# Side-chain replacements in a minibinder against a winged helix-turn-helix protein

The site considered here, on a winged helix-turn-helix domain-containing protein from Paraburkholderia atlantica, mixes exposed aromatic rings with basic side chains and a loop whose backbone is open to hydrogen bonding. A binder has to cover the nonpolar surface without stranding the polar groups beside it. The structures are predictions, and every change in binding comes from a computational model's assessment of them, not from measurement.

Target sequence: MKIGDLEVVRASRVVLRSGVPVKLSNRAYDLLELLIDANGALVSTKTILTKVWPTTIVEENNIQVHIYALRRMLGQHKHLIQTSFGRGYRLALSVAPDLKNATTHRPGKRSRESNLMGIRTGISP

Starting binder sequence: PPSPKEIFIMLAEKRDVKKLKEYIEKFYEKNKDDEEYVQRIFNDVIDYLYDNGGDSESQLYWAVELEKLFDELMKELRQ

Here is the predicted structure of the unmutated complex.
């Protein structure tokens, strides 16, 4: 499965960039897989805490730390992970070899190549 | 006049949690009929902090704390 310039190999729970494994904690990977499984739908912070940290009490801080790690991994595609404050997170799936080209226009569009708002040229001017 | 994004960034750089909470509440109350705008401003602030924090662990920690603050207050205010 492809996300931006990354390949997710679910069978081995690894993320590759150009065939090279990206360093990612088990929690960050679990979070990524949860967002992938939601198929672009919002995943609530409560669901994330329950699924990724079923026995841990330090919940909210851990989510944002791992969201940060995922965004750094995504680099120029970091806006594919979108925050809905007070609600949760989602992964806007817009790039996959045979996934339907999200002709539904992804978040990447209104989000864009660089910032959330932004068309780089169109953050405008 | 400074935009809401600029005000949030200024308060965030000062790490003024009390004023951040106050401004979040005023900003949300004024703009709550445009949830997408509120979300966009919060995300822009967080993006700015991540992009301009460098590799400083203290600044990363603060950006993470601010994201948490936005999330917690939005849960409360939206109710």
């Amino acid at each position: 499965m492809k996300i931006g310039d990354l390949e997710v190999v679910r069978a081995s729970r690894v993320v590759l960039r150009s065939g090279v494994p990206v360093k990612l904690s088990n929690r960050a990977y679990d979070l990524l897989e949860l967002l992938i499984d939601a198929n672009g739908a919002l995943v609530s912070t409560k669901t994330i805490l329950t699924k990724v940290w079923p026995t841990t009490i330090v919940e909210e801080n851990n989510i944002q730390v791992h969201i940060y790690a995922l965004r750094r991994m995504l680099g120029q595609h970091k806006h594919l992970i979108q925050t809905s404050f007070g609600r949760g997170y989602r992964l806007a799936l817009s790039v996959a070899p045979d996934l339907k080209n999200a002709t539904t226009h992804r978040p990447g569009k209104r989000s864009r190549e660089s910032n959330l708002m932004g068309i780089r040229t169109g953050i405008s001017p | 006049p400074p935009s809401p994004k600029e005000i949030f960034i200024m308060l965030a750089e000062k790490r003024d949690v009390k004023k951040l909470k106050e401004y979040i509440e005023k900003f949300y109350e004024k703009n709550k009929d445009d949830e997408e705008y509120v979300q966009r401003i919060f995300n822009d602030v967080i993006d700015y902090l991540y992009d301009n924090g460098g590799d400083s662990e203290s600044q990363l920690y603060w950006a993470v704390e601010l994201e948490k603050l936005f999330d917690e207050l939005m849960k409360e205010l939206r109710q």

The 79-residue minibinder faces the target with its third helix (including positions 39 to 51) and its fourth (including 60 to 78). Each mutant is made from, and compared with, the working design, meaning the best design up to that point. All replacements are in the binder.

## 1. N43L

N43L is predicted to destabilize the complex severely and is dropped. The binder's N43, in helix 3, hydrogen-bonds to the backbone of target T83 and lies against target F85. Leucine's bulkier, nonpolar end may fit poorly beside that backbone, but the mutant yields no reliable structure in which to check this.

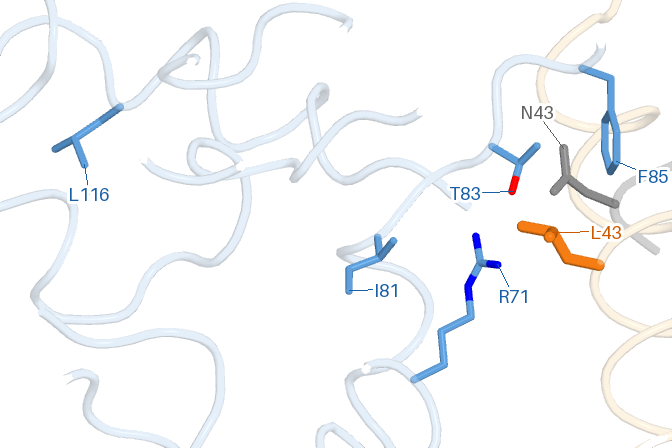
N43L near target R71, T83 and F85, with the old side chain in gray, the new one in orange and target residues in blue. Dashes in these pictures mark polar contacts in a single prediction; the text follows the consensus of the predictions, so the two can differ.

## 2. F42I, E65Q and F70Y

With F42I, E65Q and F70Y, the binder ranks far worse, so the working design stands. Binder F42 and F70 meet target F85 from different helices, while binder E65 only grazes target N61. Reshaping both contacts with the ring could spoil its fit, although no dependable binding arrangement emerges and no single replacement can be blamed.

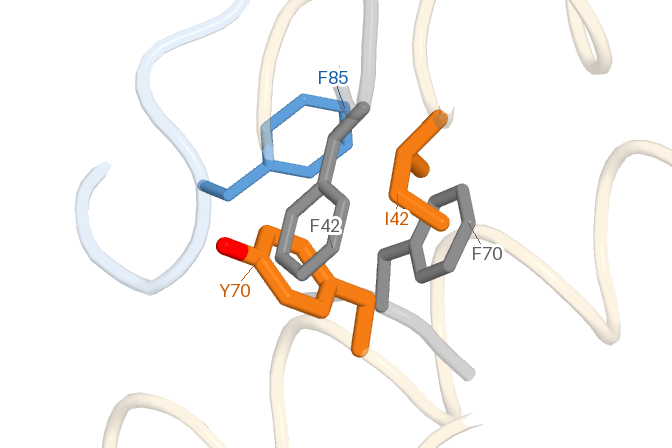
F42I and F70Y beside target F85.

## 3. R40M and L60W

The modelled interaction gets weaker with R40M and L60W, and neither is kept. Binder position 40 has no lasting target contact as either residue. In helix 4, binder L60 rests against target Y68, and tryptophan keeps that contact while also reaching target R72. The added contact leaves the decline unexplained.

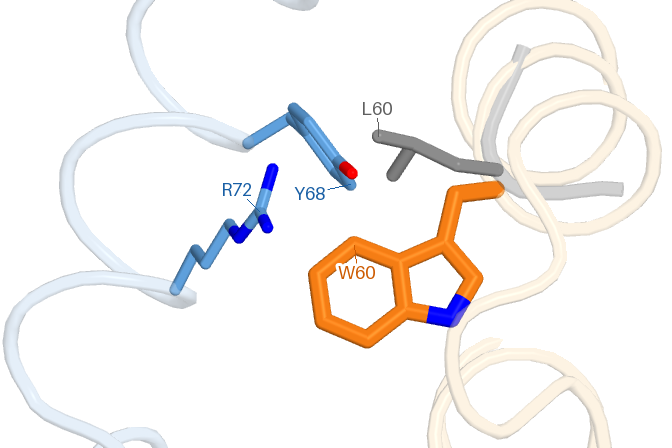
L60W with target Y68 and R72, the old binder superimposed on the new pose.

## 4. F42R, F70M and R78Q

The mutant carrying F42R, F70M and R78Q is much less likely to bind, by the model, and is discarded. Binder R78 had hydrogen-bonded to the backbone of target F85 and G86, close to the like-charged target R87. The other replacements remove aromatic neighbors of target F85 and put a charge where one stood. That is a plausible cost, but the mutant's placement is too uncertain to confirm it.

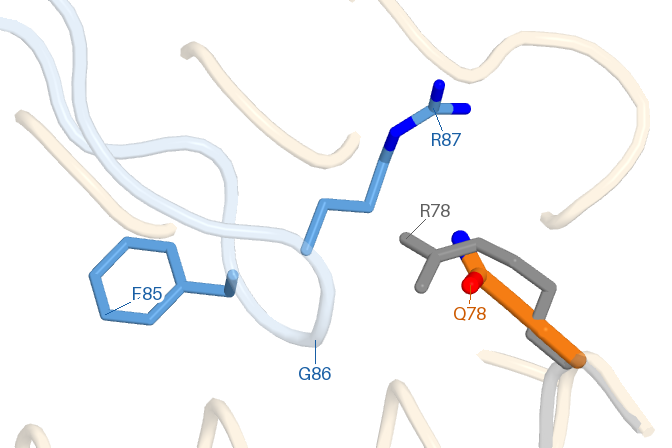
R78Q near target F85, G86 and R87, with the mutant overlaid on the earlier design's pose.

## 5. D51L and D71T

Predicted affinity decreases sharply for D51L with D71T, leaving the working design unchanged. Binder D51 forms a salt bridge with target K78, and binder D71 hydrogen-bonds to the backbone of target G86. Leucine cannot pair with lysine's charge, which may matter, but no trustworthy complex is predicted and the two effects cannot be separated.

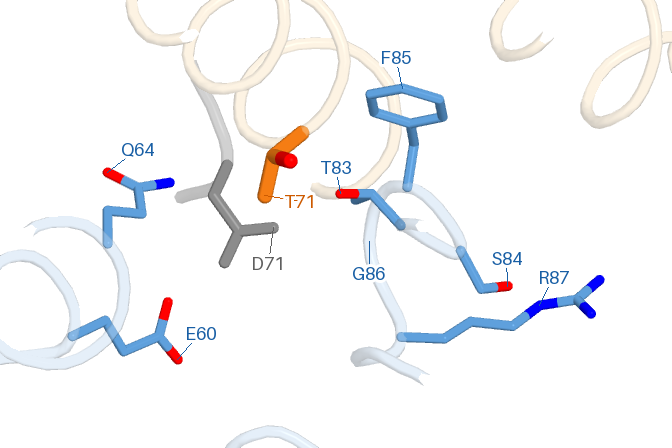
D71T near target Q64 and the stretch from T83 to R87.

## 6. D71A, K75P and R78H

Together, D71A, K75P and R78H rank worse and are set aside. The original helix 4 residues hydrogen-bond to target T45 and the backbone of target F85 and G86. In the shifted pose, binder A71 and P75 merely brush that loop, and H78 has no stable contact. The likely cost is giving up these interactions with little in return; proline may also distort the helix.

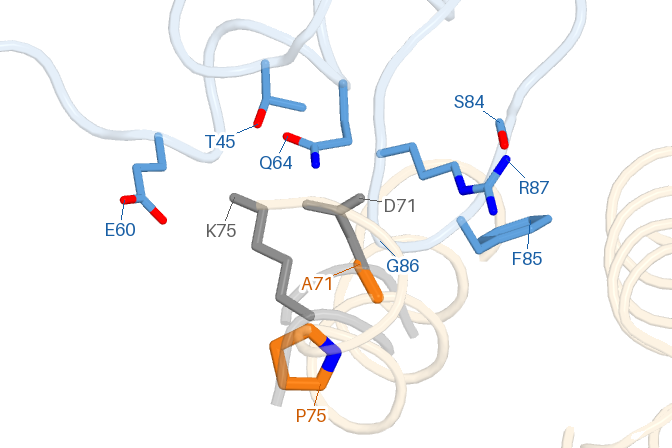
D71A and K75P near target T45, F85, G86 and R87.

## 7. Q39N

Q39N is predicted to stabilize the complex and enters the working design. Asparagine, one methylene shorter than glutamine, keeps both the contact with target F85 and the hydrogen bond to its backbone, though not the contact with target S84. Elsewhere, binder D47 gains contact with target K78, and binder I46 leaves target F85. The shorter amide may hold the same bond with less flexibility to lose.

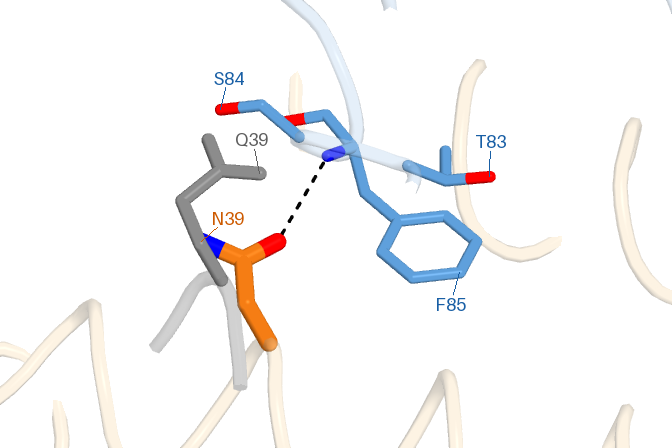
Q39N beside target T83, S84 and F85.

## 8. L60F and F70I

The combination of L60F and F70I makes binding less likely, by the model, and is not retained. Binder position 60 still meets target Y68, and position 70 still meets target F85. Since the partners are unchanged, the contacts offer no explanation, though side-chain shape may matter at either site.

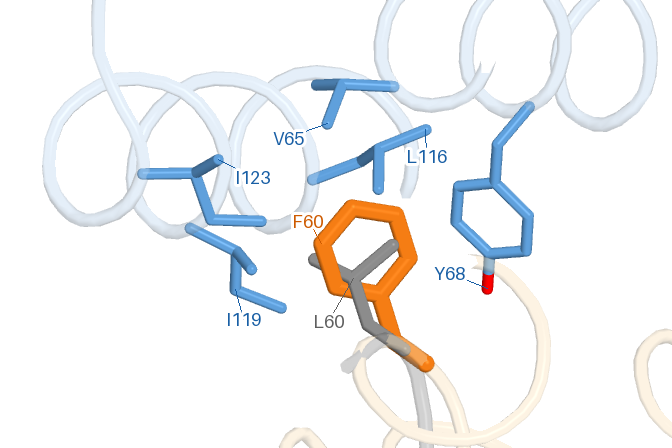
L60F near target V65 and Y68, with the old binder placed on the new pose.

## 9. E36R, N39L and L60A

E36R, N39L and L60A make the modelled interaction much weaker, and all are dropped. Binder position 36 goes from no steady contact to grazing target P125, and binder A60 still meets target Y68, with a smaller side chain. Binder L39 touches target F85 but loses the backbone hydrogen bond, while binder D47 parts from target K78. The missing bond is a reasonable suspect, though it is not tested alone.

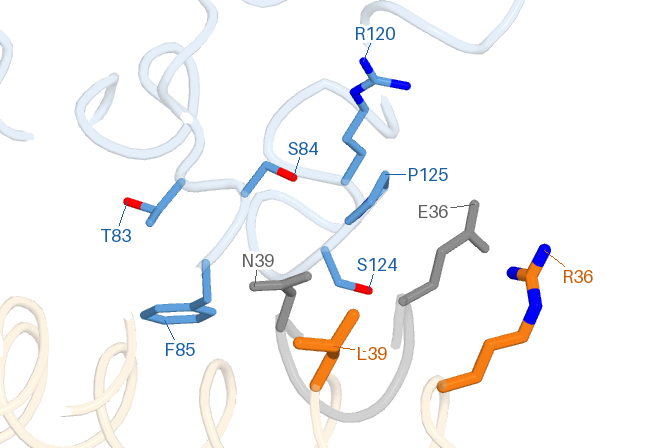
N39L and E36R with target S84, F85, R120 and P125.

## 10. D47H

D47H leaves predicted affinity about the same, so aspartate stays. Histidine keeps this helix 3 position in contact with target K78 and adds target H79, while binder N43 gains a hydrogen bond to target Q82. A negative charge at binder position 47 appears dispensable in this design.

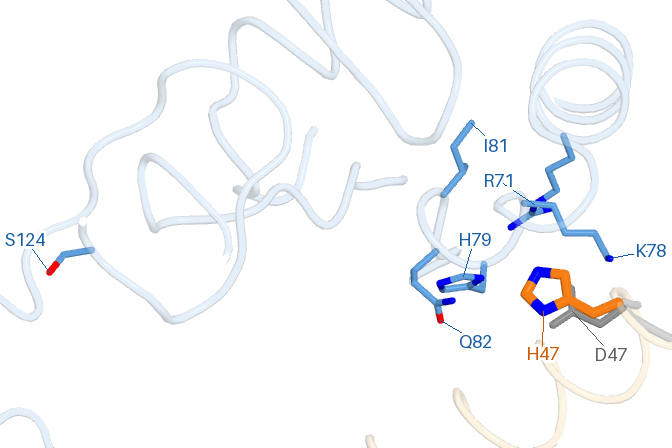
D47H near target K78, H79 and Q82.

## 11. D71M and R78L

Predicted affinity increases with D71M and R78L, and both are carried forward. Binder D71 had hydrogen-bonded to the backbone of target G86; methionine instead spreads across target T45, F85, G86, G88 and Y89. Binder L78 gives up arginine's hydrogen bond to the target F85 backbone but lies against target G86 and R87 without a like charge. Contacts of binder D47 with target K78 and binder Y50 with target R71 are lost.

Broader nonpolar packing and relief of repulsion could each outweigh these losses, and their shares are unknown.

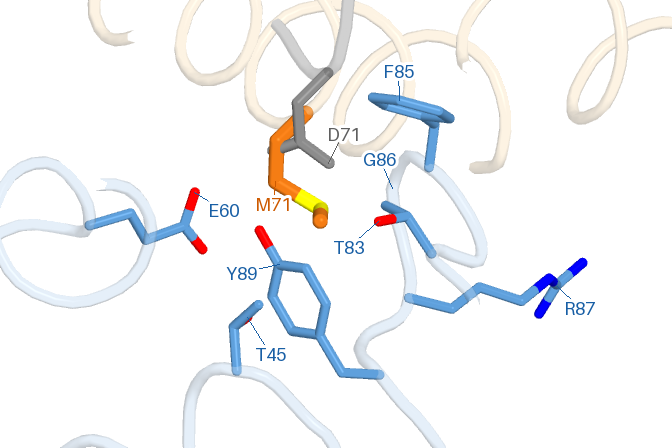
D71M among target T45, F85, G86 and Y89.

## 12. D47E and K68S

The mutant with D47E and K68S ranks about level with the working design and is not adopted. Binder E47 contacts target K78 more fully than aspartate did, and binder S68 meets target Q64 as lysine did. The pose shifts, bringing binder Y50 against target R71. These adjustments suggest some latitude at both positions.

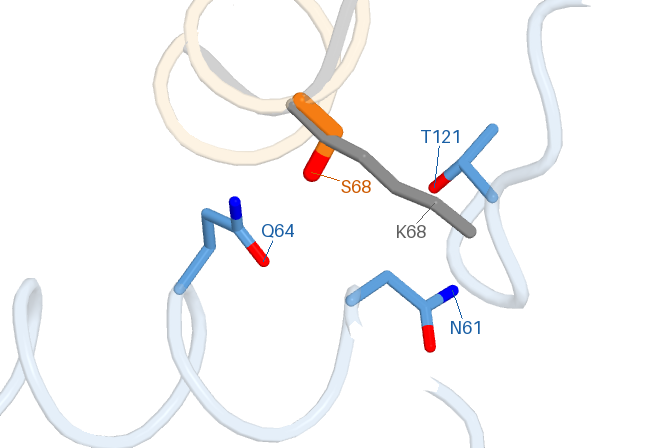
K68S near target N61 and Q64, the old binder overlaid on the new pose.

## 13. N43T, V64I and K75S

With N43T, V64I and K75S, the modelled interaction gets stronger, and this mutant becomes the working design. Binder I64 keeps valine's contacts with target Q64 and V65 and extends to target Y68, while binder S75 stays against target G86. Binder T43 loses the hydrogen bond to target T83 and only skims target F85. As the pose shifts, binder E35 reaches target R87 and binder D47 forms a salt bridge with target K78.

Fuller packing and less positive charge near a basic surface may both help, but no replacement is isolated. The bond from binder position 43 is dispensable here, so its loss alone probably does not explain N43L.

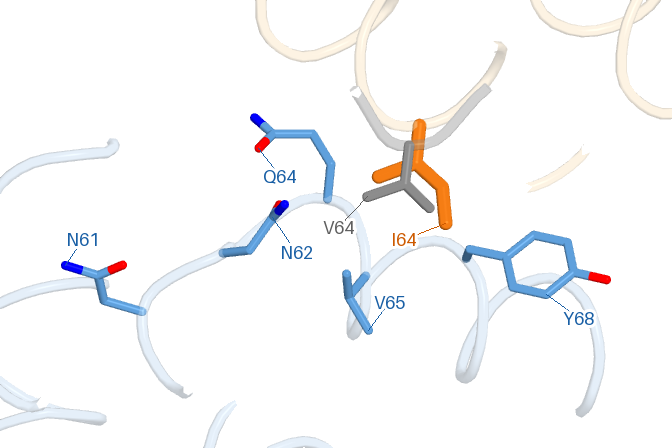
V64I beside target Q64, V65 and Y68.

## 14. E36K, N39D and E67S

E36K, N39D and E67S are predicted to destabilize the complex greatly and go no further. In the working design, binder E36 touches target I119 and hydrogen-bonds to the backbone of target R120, binder N39 bonds to the backbone of target F85, and binder E67 pairs with target R71 and bonds to target T83. Reversing one charge, adding another and removing a third could disrupt all of these, though the model finds no convincing placement.

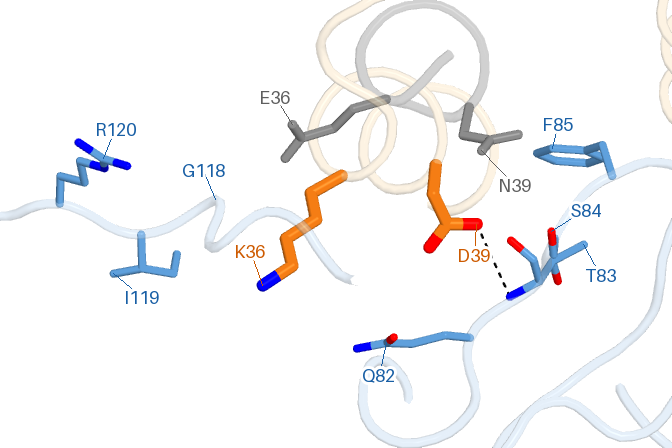
N39D and E36K near target S84, F85, I119 and R120.

## 15. F42L and S75E

F42L with S75E makes binding about as likely as before, by the model, and the working design is kept. Binder L42 still meets target F85, and binder E75 still meets target G86. The pose moves, costing binder N39 its packing against target F85 and binder D47 its salt bridge, without an evident net penalty.

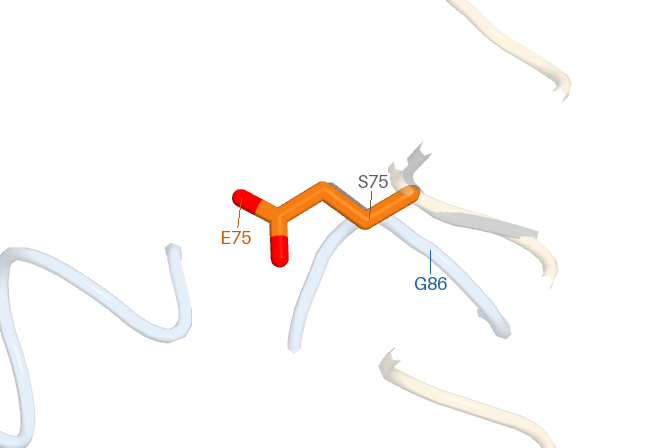
S75E beside target G86.

## 16. F42L

On its own, F42L again leaves the modelled interaction essentially unchanged, and phenylalanine stays. Leucine maintains contact with target F85. The pose shifts with the same losses as in the previous mutant, and binder E35 also leaves target R87. Binder position 42 therefore seems not to require a ring, and the comparison suggests that S75E has little effect.

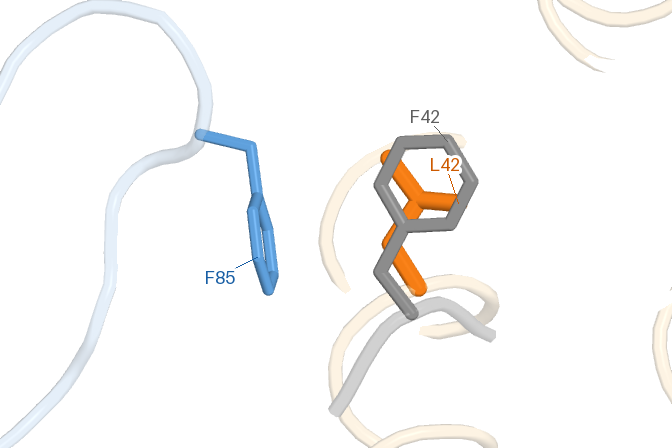
F42L beside target F85.

## 17. N39W and D44H

N39W with D44H ranks far worse and is discarded. Binder D44 has no persistent target contact, whereas binder N39 sits against target S84 and F85 and bonds to the latter's backbone. A large indole probably cannot reproduce that fit, although there is no reliable structure and a contribution from D44H is not excluded.

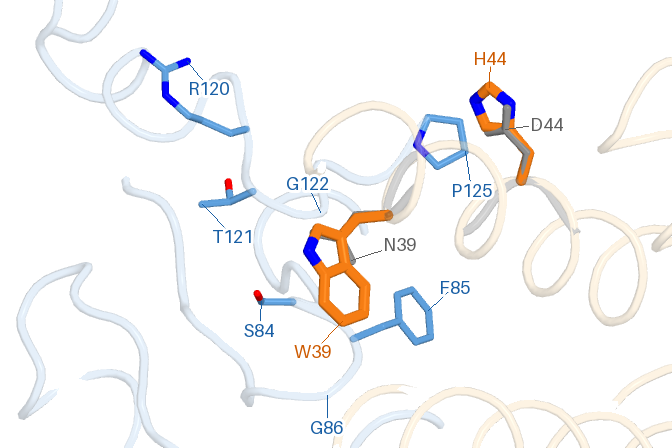
N39W and D44H near target S84, F85 and R120, with the mutant superimposed on the earlier design's pose.

## 18. N39F and Y50V

A large decrease in predicted affinity follows N39F and Y50V, so neither is kept. Binder F39 touches target S84 and F85 without the hydrogen bond, and binder V50 hardly reaches target Y68, against which tyrosine had rested. In the shifted pose, binder E67 gains a hydrogen bond to target Y68, but binder M71 leaves target T45 and G86, and binder E35 leaves target R87. Either replacement could be unseating the binder.

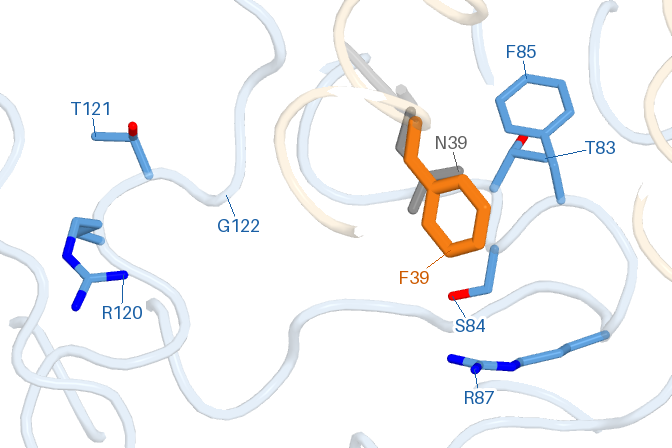
N39F near target T83, S84, F85 and R87.

## 19. E36W and E67G

E36W and E67G leave the binder far less likely to bind, by the model, and are dropped. They remove the carboxylates that engage the target R120 backbone and target R71 and T83, and glycine may also loosen helix 4. No credible complex is predicted. As in mutant 14, both glutamates change together, so their individual importance is unresolved.

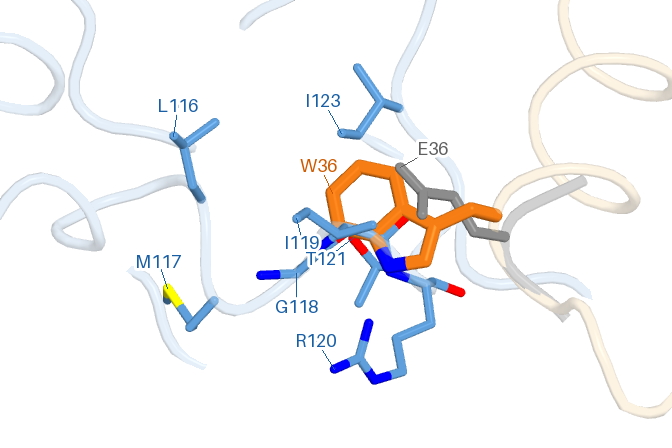
E36W near target I119 and R120, with the mutant placed on the earlier design's pose.

## The final design and what the target favors

The best design overall is mutant 13, which carries Q39N, N43T, V64I, D71M, K75S and R78L. It ranks far better than the starting binder, and its interface is predicted with confidence.

Final binder sequence: PPSPKEIFIMLAEKRDVKKLKEYIEKFYEKNKDDEEYVNRIFTDVIDYLYDNGGDSESQLYWAIELEKLFMELMSELLQ

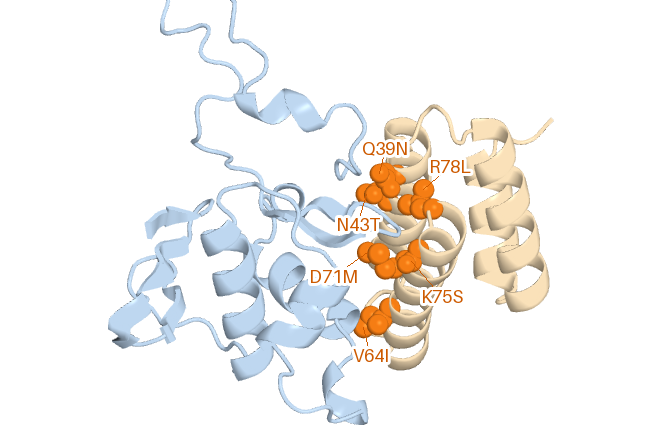
The whole final complex, with the target in pale blue, the binder in pale orange and side chains that differ from the start as orange spheres.

The predictions favor a nonpolar surround for target F85, supplied by binder F42, F70, M71 and M74, with leucine also acceptable at 42. Beside it, binder position 39 does best with a short, neutral amide that bonds to the target backbone. Methionine at binder position 71 and leucine at 78 are favored as a pair along the target's F85 to Y89 stretch. On the target helix, Y68 is covered by binder Y50, L60 and I64.

Acidic binder residues complement the surrounding basic surface: E67 pairs with target R71, D47 and D51 with target K78, and E35 with target R87, while E36 bonds to the target R120 backbone. Binder positions 47, 68 and 75 appear fairly tolerant, proline at 75 excepted as a likely risk.

The clearest replacement to avoid is leucine at binder position 43, where the smaller threonine is accommodated. On evidence from combined replacements only, the predictions also disfavor bulky or acidic residues at 39, exchanging Y50, L60 or F70, and removing the carboxylates at 36, 51 and 67.